The target is a YCII-related domain-containing protein.

Target sequence: MKEFALIFRLKDISDFKPSPEQMQERMNWLGGIAAQNKIVDKGNTLLPSPESAKTIQPNNVVTDGPYTEIKEFISGYLVVKAENIEEAVEMAKGNPIFDQVGGSIEVREVLKRD

Starting nanobody, numbered sequentially along the chain: QVQLVESGGGLVQPGGSLRLSCAASGFTFDYYLDNWVRQPPGKGLEWVSAISWSDGTTYYADSVEGRFTIIRDNDKKMVYLQMTSLKTEDTAVYYCARVSIYDLIIGQIWSDPEGQGTQVTVSS

Modelled complex:
């Protein structure tokens, strides 16, 4: 099996208020993948505040917050295993992030070494 | 580093009551949502209840609403789950989990509970 990083990006979450049903749906999604033994790395949530993130660029430029050009930021990641990228995409499509405006999941194959 | 410790589980009869406790160290409650989740025998994790760190708003799964109450005590750094009218279906290992709003949005929060949990068994 191949390994795929799922990279979560968000834009604006200022009015997000999950319902109890939405909480359970998120749990079901990750629990379903885990039940199939397809979690490689449960990943982490990444905090976007200026106190919790810096961006370093050429010429010793350091700015507060995550790298962003359109107020879009990486909010988390995890790594799954799948036979191919098409399967990994279908797994990612099940995530409820898509009920939120401005959310996306980028699917990237992980280079395996040995 | 955040550490969460669950306690208060036990064996009770249907219709009984229990109060679960979650002690937190190394952090403040005012920053995150605090949650109770459970794992019934042979099943996946099931979300139970949450309380917002910012305004104290409470949330309940439909299966427990009206029977369970989540309570936060900021002075003691404790979160409680007061359970009443217990049913055999409530049998599970119960865990507390602290999550950010970003965890909720991306679905990260339910991969692995951090504590050992506390066993609740409801049987005749």

Every structure and binding outcome here comes from computation rather than experiment.

## Step 1: position 108

The Gln108 to Leu variant is predicted to perform better than the starting nanobody. Gln108 hydrogen-bonds to the backbone of target Lys42 and Tyr77, whereas leucine packs against target Phe8 and Leu78, and binder Trp110 gains contacts with target Ile39 and Lys42. Burying hydrophobic surface probably outweighs the lost polar bonds. This variant becomes the parent sequence.

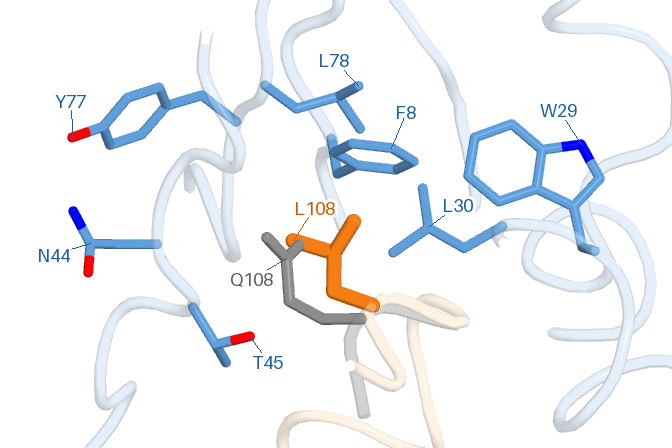
Gln108 to Leu, with the old side chain gray, the new one orange, and target residues including Phe8, Tyr77 and Leu78 blue. These views use one predicted model apiece and draw its polar contacts as dashes; only those that persist from model to model count as bonds in the text.

## Step 2: positions 108 and 110

The variant with Leu108 to Gln and Trp110 to Phe shows poorer predicted binding. Glutamine trades hydrophobic packing for hydrogen bonds. Phenylalanine only grazes the target, where tryptophan rests against its Leu30, Ile39 and Lys42. Either mutation could be responsible.

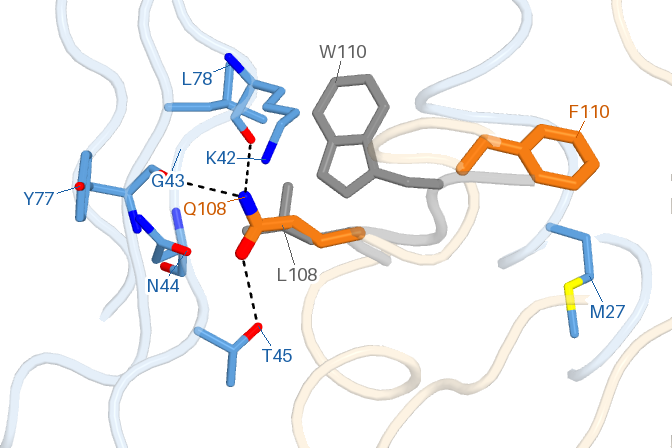
Leu108 to Gln and Trp110 to Phe, with target Met27, Lys42, Thr45 and Tyr77.

## Step 3: position 106

The Ile106 to Ser variant is expected to lose affinity. Isoleucine sits among target Phe8, Thr45, Ser75 and Ile97. Serine keeps the Phe8 contact and hydrogen-bonds to Ser75, but apparently this cannot replace the larger nonpolar side chain.

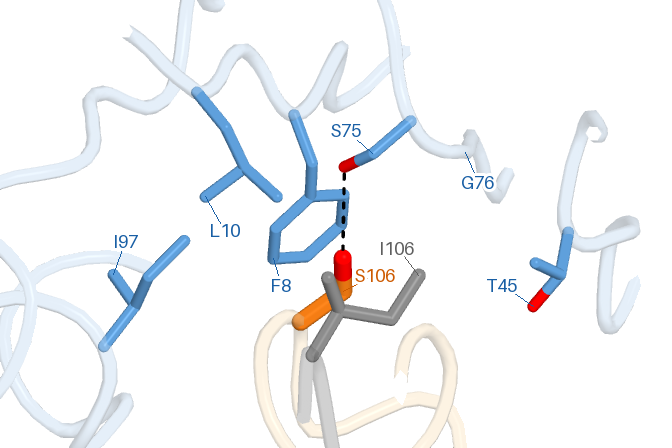
Ile106 to Ser, with target Phe8, Thr45, Ser75 and Ile97.

## Step 4: position 109

For Ile109 to Glu, the computed call is worse. Isoleucine touches target Met27, while glutamate finds no lasting partner, and binder Trp110 loses target Ile39 and Lys42. A charge probably suits this nonpolar spot poorly.

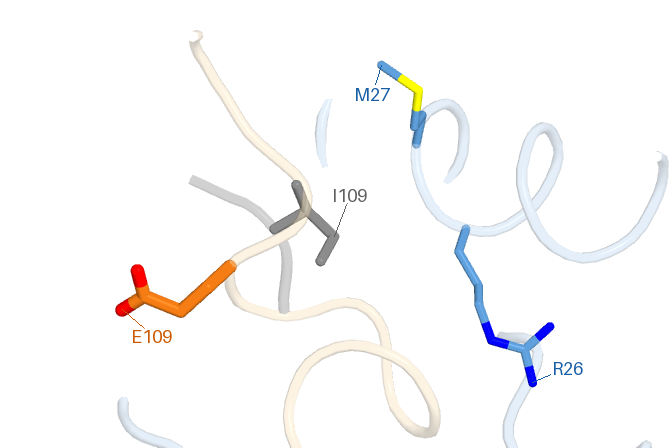
Ile109 to Glu, with target Arg26 and Met27.

## Step 5: positions 106 and 110

Should Ile106 to Ser and Trp110 to Phe be adopted, the target is predicted to be held more weakly. Serine retains only target Phe8 and a backbone bond to Asn95, and phenylalanine just brushes target Leu30. The serine is unfavorable alone, so phenylalanine's share is unclear.

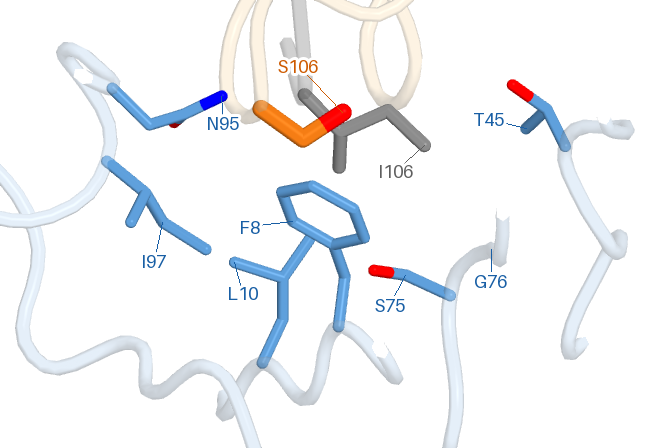
Ile106 to Ser, with target Phe8, Asn95 and Ile97.

## Step 6: positions 101 and 110

The variant with Ile101 to Leu and Trp110 to Phe is modelled as on par with the parent sequence, which is retained. Either residue at 101 contacts target Phe16. Phe110 exchanges tryptophan's partners for target Met27, so a smaller aromatic may be tolerable, unless Leu101 masks a cost.

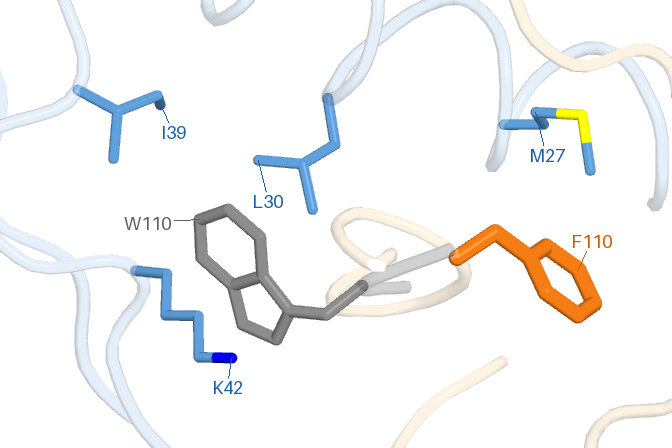
Trp110 to Phe, with target Met27, Leu30, Ile39 and Lys42.

## Step 7: positions 55 and 105

The variant with Asp55 to Asn and Ile105 to Tyr shows far poorer predicted binding and cannot be placed reliably on the target. In the parent sequence, Asp55 hardly reaches target Lys17, while Ile105 nestles among target Leu10, Ile13, Phe16 and Gln100. Crowding by tyrosine is plausible, but neither mutation is tested alone.

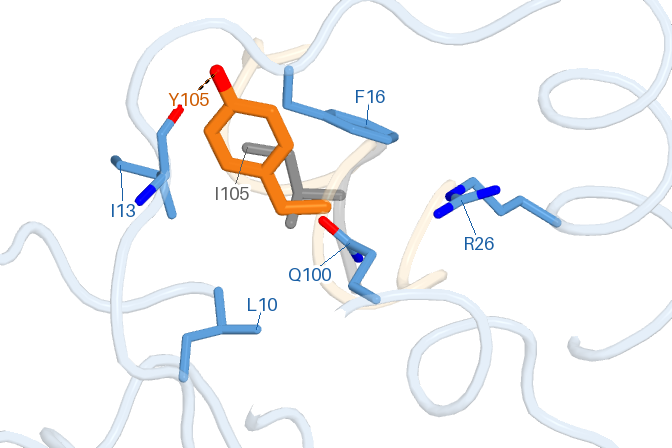
Ile105 to Tyr, with target Leu10, Ile13, Phe16 and Gln100.

## Step 8: positions 104 and 111

The variant with Leu104 to His and Ser111 to Val is expected to gain a great deal of affinity. Histidine keeps target Phe16 and Arg26, swaps Met23 for Pro18, and makes a backbone hydrogen bond to Arg26. Neither residue at 111 has a stable contact, but binder framework residues Val37 and Leu45 regain target Met27, lost in step 1. Credit cannot be divided, and both mutations enter the parent sequence.

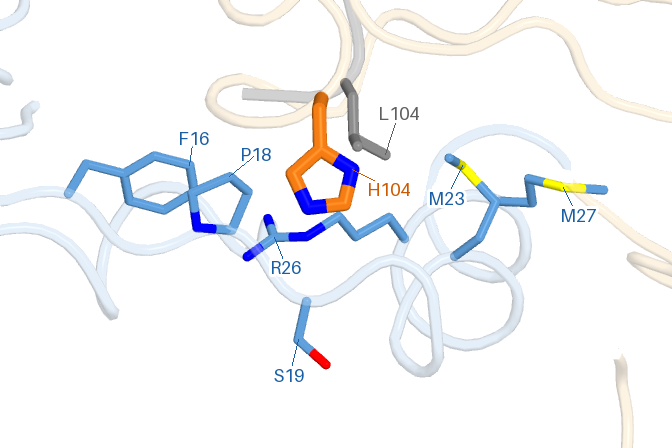
Leu104 to His, with target Phe16, Pro18, Met23 and Arg26.

## Step 9: position 109

For Ile109 to Met, the prediction is worse. Both side chains lie against target Met23, Arg26 and Met27, so their own contacts do not explain it. Neighboring binder Leu108 loses target Phe8, which may be the cost.

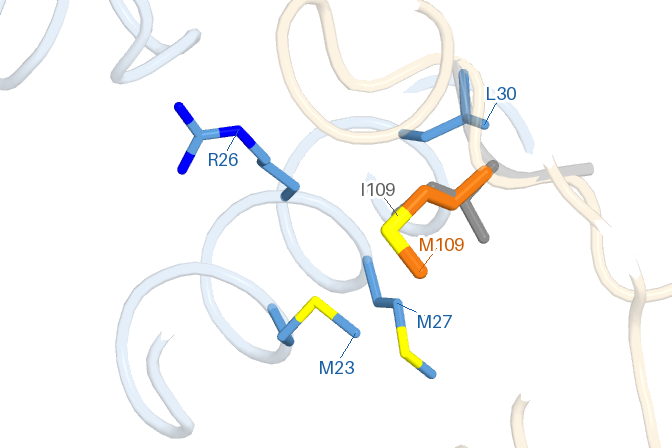
Ile109 to Met, with target Met23, Arg26 and Met27.

## Step 10: position 106

Should Ile106 to Leu be adopted, a weaker hold on the target is expected. Leucine keeps most contacts but loses target Thr45, and binder Leu108 leaves target Leu78. Moving the side chain's branch point may disturb packing in this background.

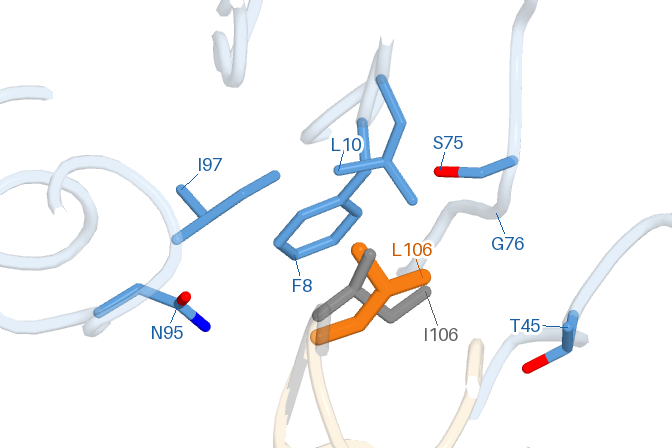
Ile106 to Leu, with target Phe8, Leu10, Thr45 and Ile97.

## Step 11: positions 104 and 109

The variant with His104 to Leu and Ile109 to Met is predicted to outperform the parent sequence, and replaces it. Leu104 recovers target Met23 in place of Pro18, while Met109 keeps isoleucine's partners. Binder Gly107, Leu108 and Val111 gain target Asn95, Trp29 and Met27, respectively. Only position 104 differs from step 9, so leucine is favored over histidine when Met109 is present.

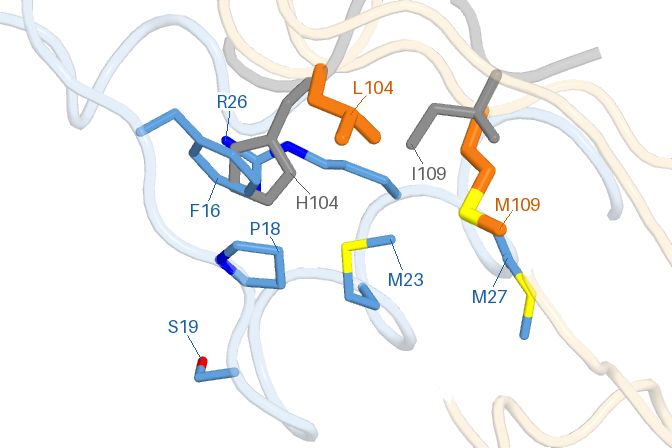
His104 to Leu and Ile109 to Met, with target Phe16, Met23, Arg26 and Met27.

## Step 12: positions 106 and 110

The variant with Ile106 to Pro and Trp110 to Phe shows much poorer modelled binding. The nanobody shifts, proline loses target Phe8, Thr45 and Ser75, and Phe110 keeps only target Lys42. Proline's constrained backbone may distort the loop, though its effect is not isolated.

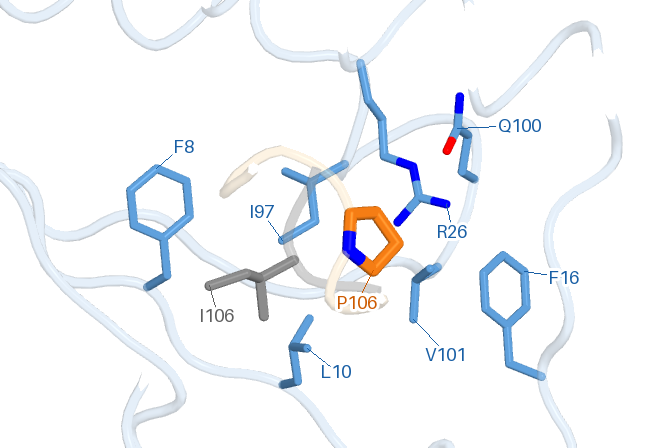
Ile106 to Pro, with target Phe8, Leu10, Arg26 and Ile97.

## Step 13: position 110

The Trp110 to Ile variant is predicted to lose affinity. Contacts with target Leu30, Ile39 and Lys42 vanish, suggesting that isoleucine is too short to span this patch. Binder Asp62 also comes near the similarly charged target Glu21.

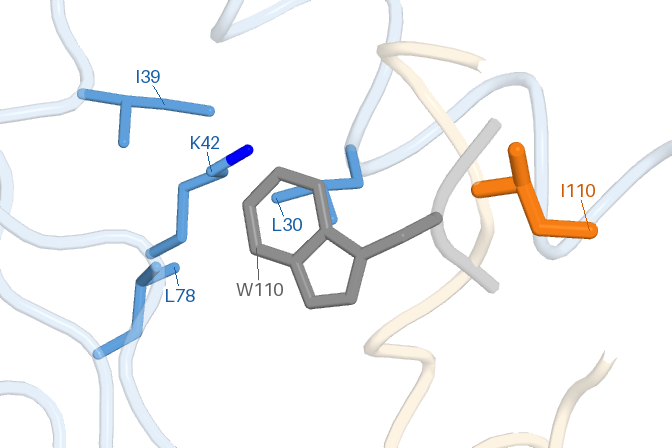
Trp110 to Ile, with target Leu30, Ile39 and Lys42.

## Step 14: position 104

For Leu104 to Tyr, the computed call is worse. Tyrosine keeps leucine's partners, adding target Pro18 and a hydrogen bond to the Ser19 backbone. However, binder Tyr59, Gly107 and Leu108 lose target Pro18, Asn95 and Trp29, respectively. Accommodating the ring may cost more than it gains.

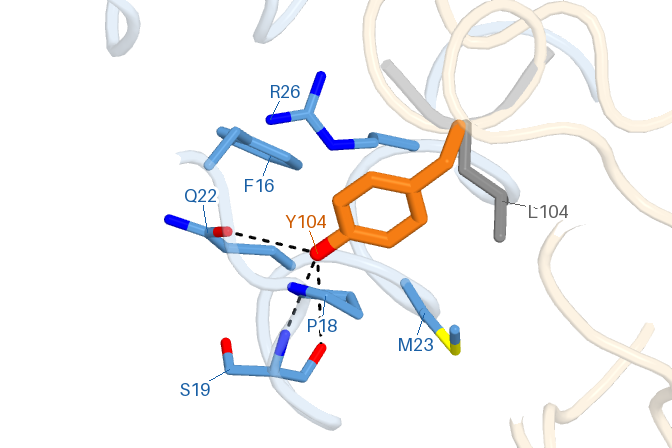
Leu104 to Tyr, with target Phe16, Pro18, Ser19 and Met23.

## Step 15: position 109

Should Met109 to Val be adopted, the target is predicted to be held far more weakly. Methionine spans target Met23, Arg26 and Met27, while valine reaches only Met27, and binder Val37 and Leu45 lose contacts too. Side-chain length appears to matter here.

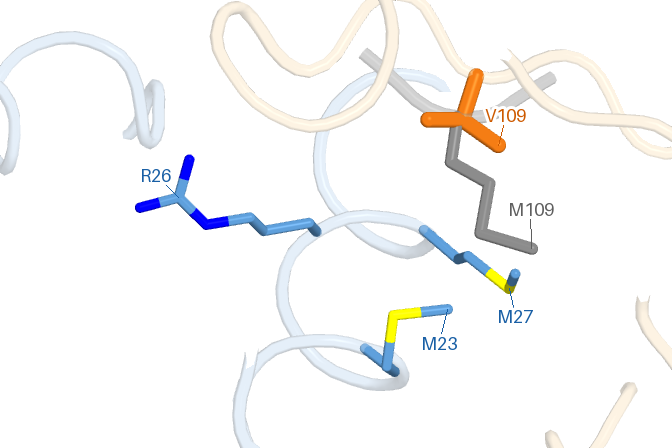
Met109 to Val, with target Met23, Arg26 and Met27.

## Step 16: position 106

The Ile106 to Leu variant is computed to perform about as well as the parent sequence, which stays. Leucine loses target Thr45 and Ile97 but gains a backbone bond to target Asn95, and binder Ile105 regains target Leu10. These gains may offset the losses, unlike in step 10.

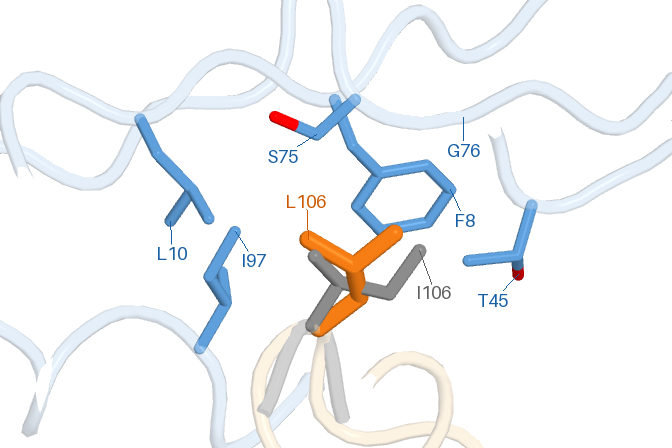
Ile106 to Leu, with target Phe8, Leu10, Thr45 and Ser75.

## Step 17: positions 35 and 110

The variant with Asn35 to Trp and Trp110 to Val shows poorer predicted binding. Asn35 merely skims target Met23, whereas Trp35 engages Met23 and Met27, and binder Val37 and Trp47 lose that Met27 contact. Val110 keeps only target Leu30. Framework crowding or reduced reach at 110 could be responsible.

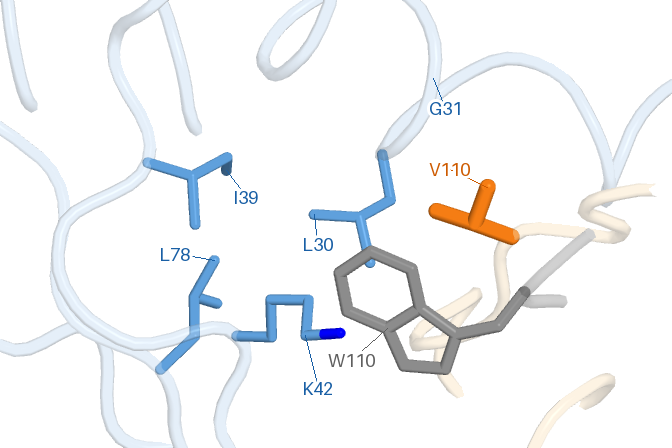
Trp110 to Val, with target Leu30, Ile39 and Lys42.

## What the predictions favor

The best design comes from step 11 and is predicted to bind far better than the start. It carries Gln108 to Leu, Ile109 to Met and Ser111 to Val.

Final sequence: QVQLVESGGGLVQPGGSLRLSCAASGFTFDYYLDNWVRQPPGKGLEWVSAISWSDGTTYYADSVEGRFTIIRDNDKKMVYLQMTSLKTEDTAVYYCARVSIYDLIIGLMWVDPEGQGTQVTVSS

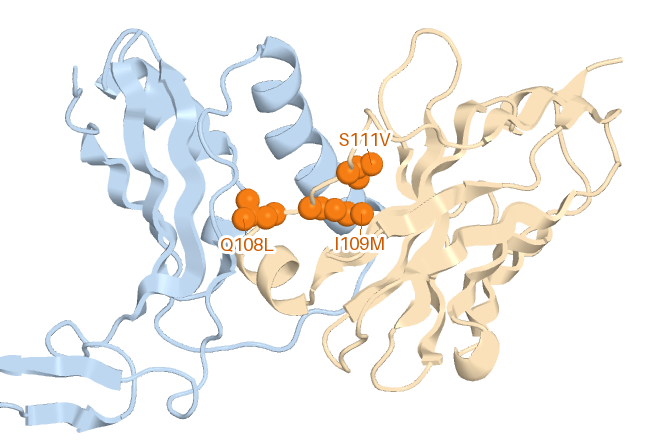
The final complex, with the target pale blue, the binder pale orange and side chains that differ from the start as orange spheres.

The predictions favor a largely hydrophobic binder loop from 101 to 111, supported by framework Val37 and Trp47 on the target helix around Met27, and by binder Asp103 hydrogen-bonding to target Thr45.

Binder position 104 suits leucine, against target Phe16, Met23 and Arg26. Position 106 prefers isoleucine near target Phe8 and Ile97, with leucine tolerated in one background. Position 108 favors leucine over glutamine. Position 109 needs a nonpolar side chain long enough to span target Met23, Arg26 and Met27, as methionine or isoleucine can. Position 110 is best served by a large aromatic covering target Leu30, Ile39 and Lys42. Val111 meets target Met27, although its own contribution is untested.

The predictions argue against serine at 106, glutamate or valine at 109, smaller aliphatic residues at 110 and tyrosine at 104. Tyrosine at 105 and proline at 106 are suspect, though seen only in paired mutations. Overall, well-fitted nonpolar packing fares better on this target than extra side-chain hydrogen bonds.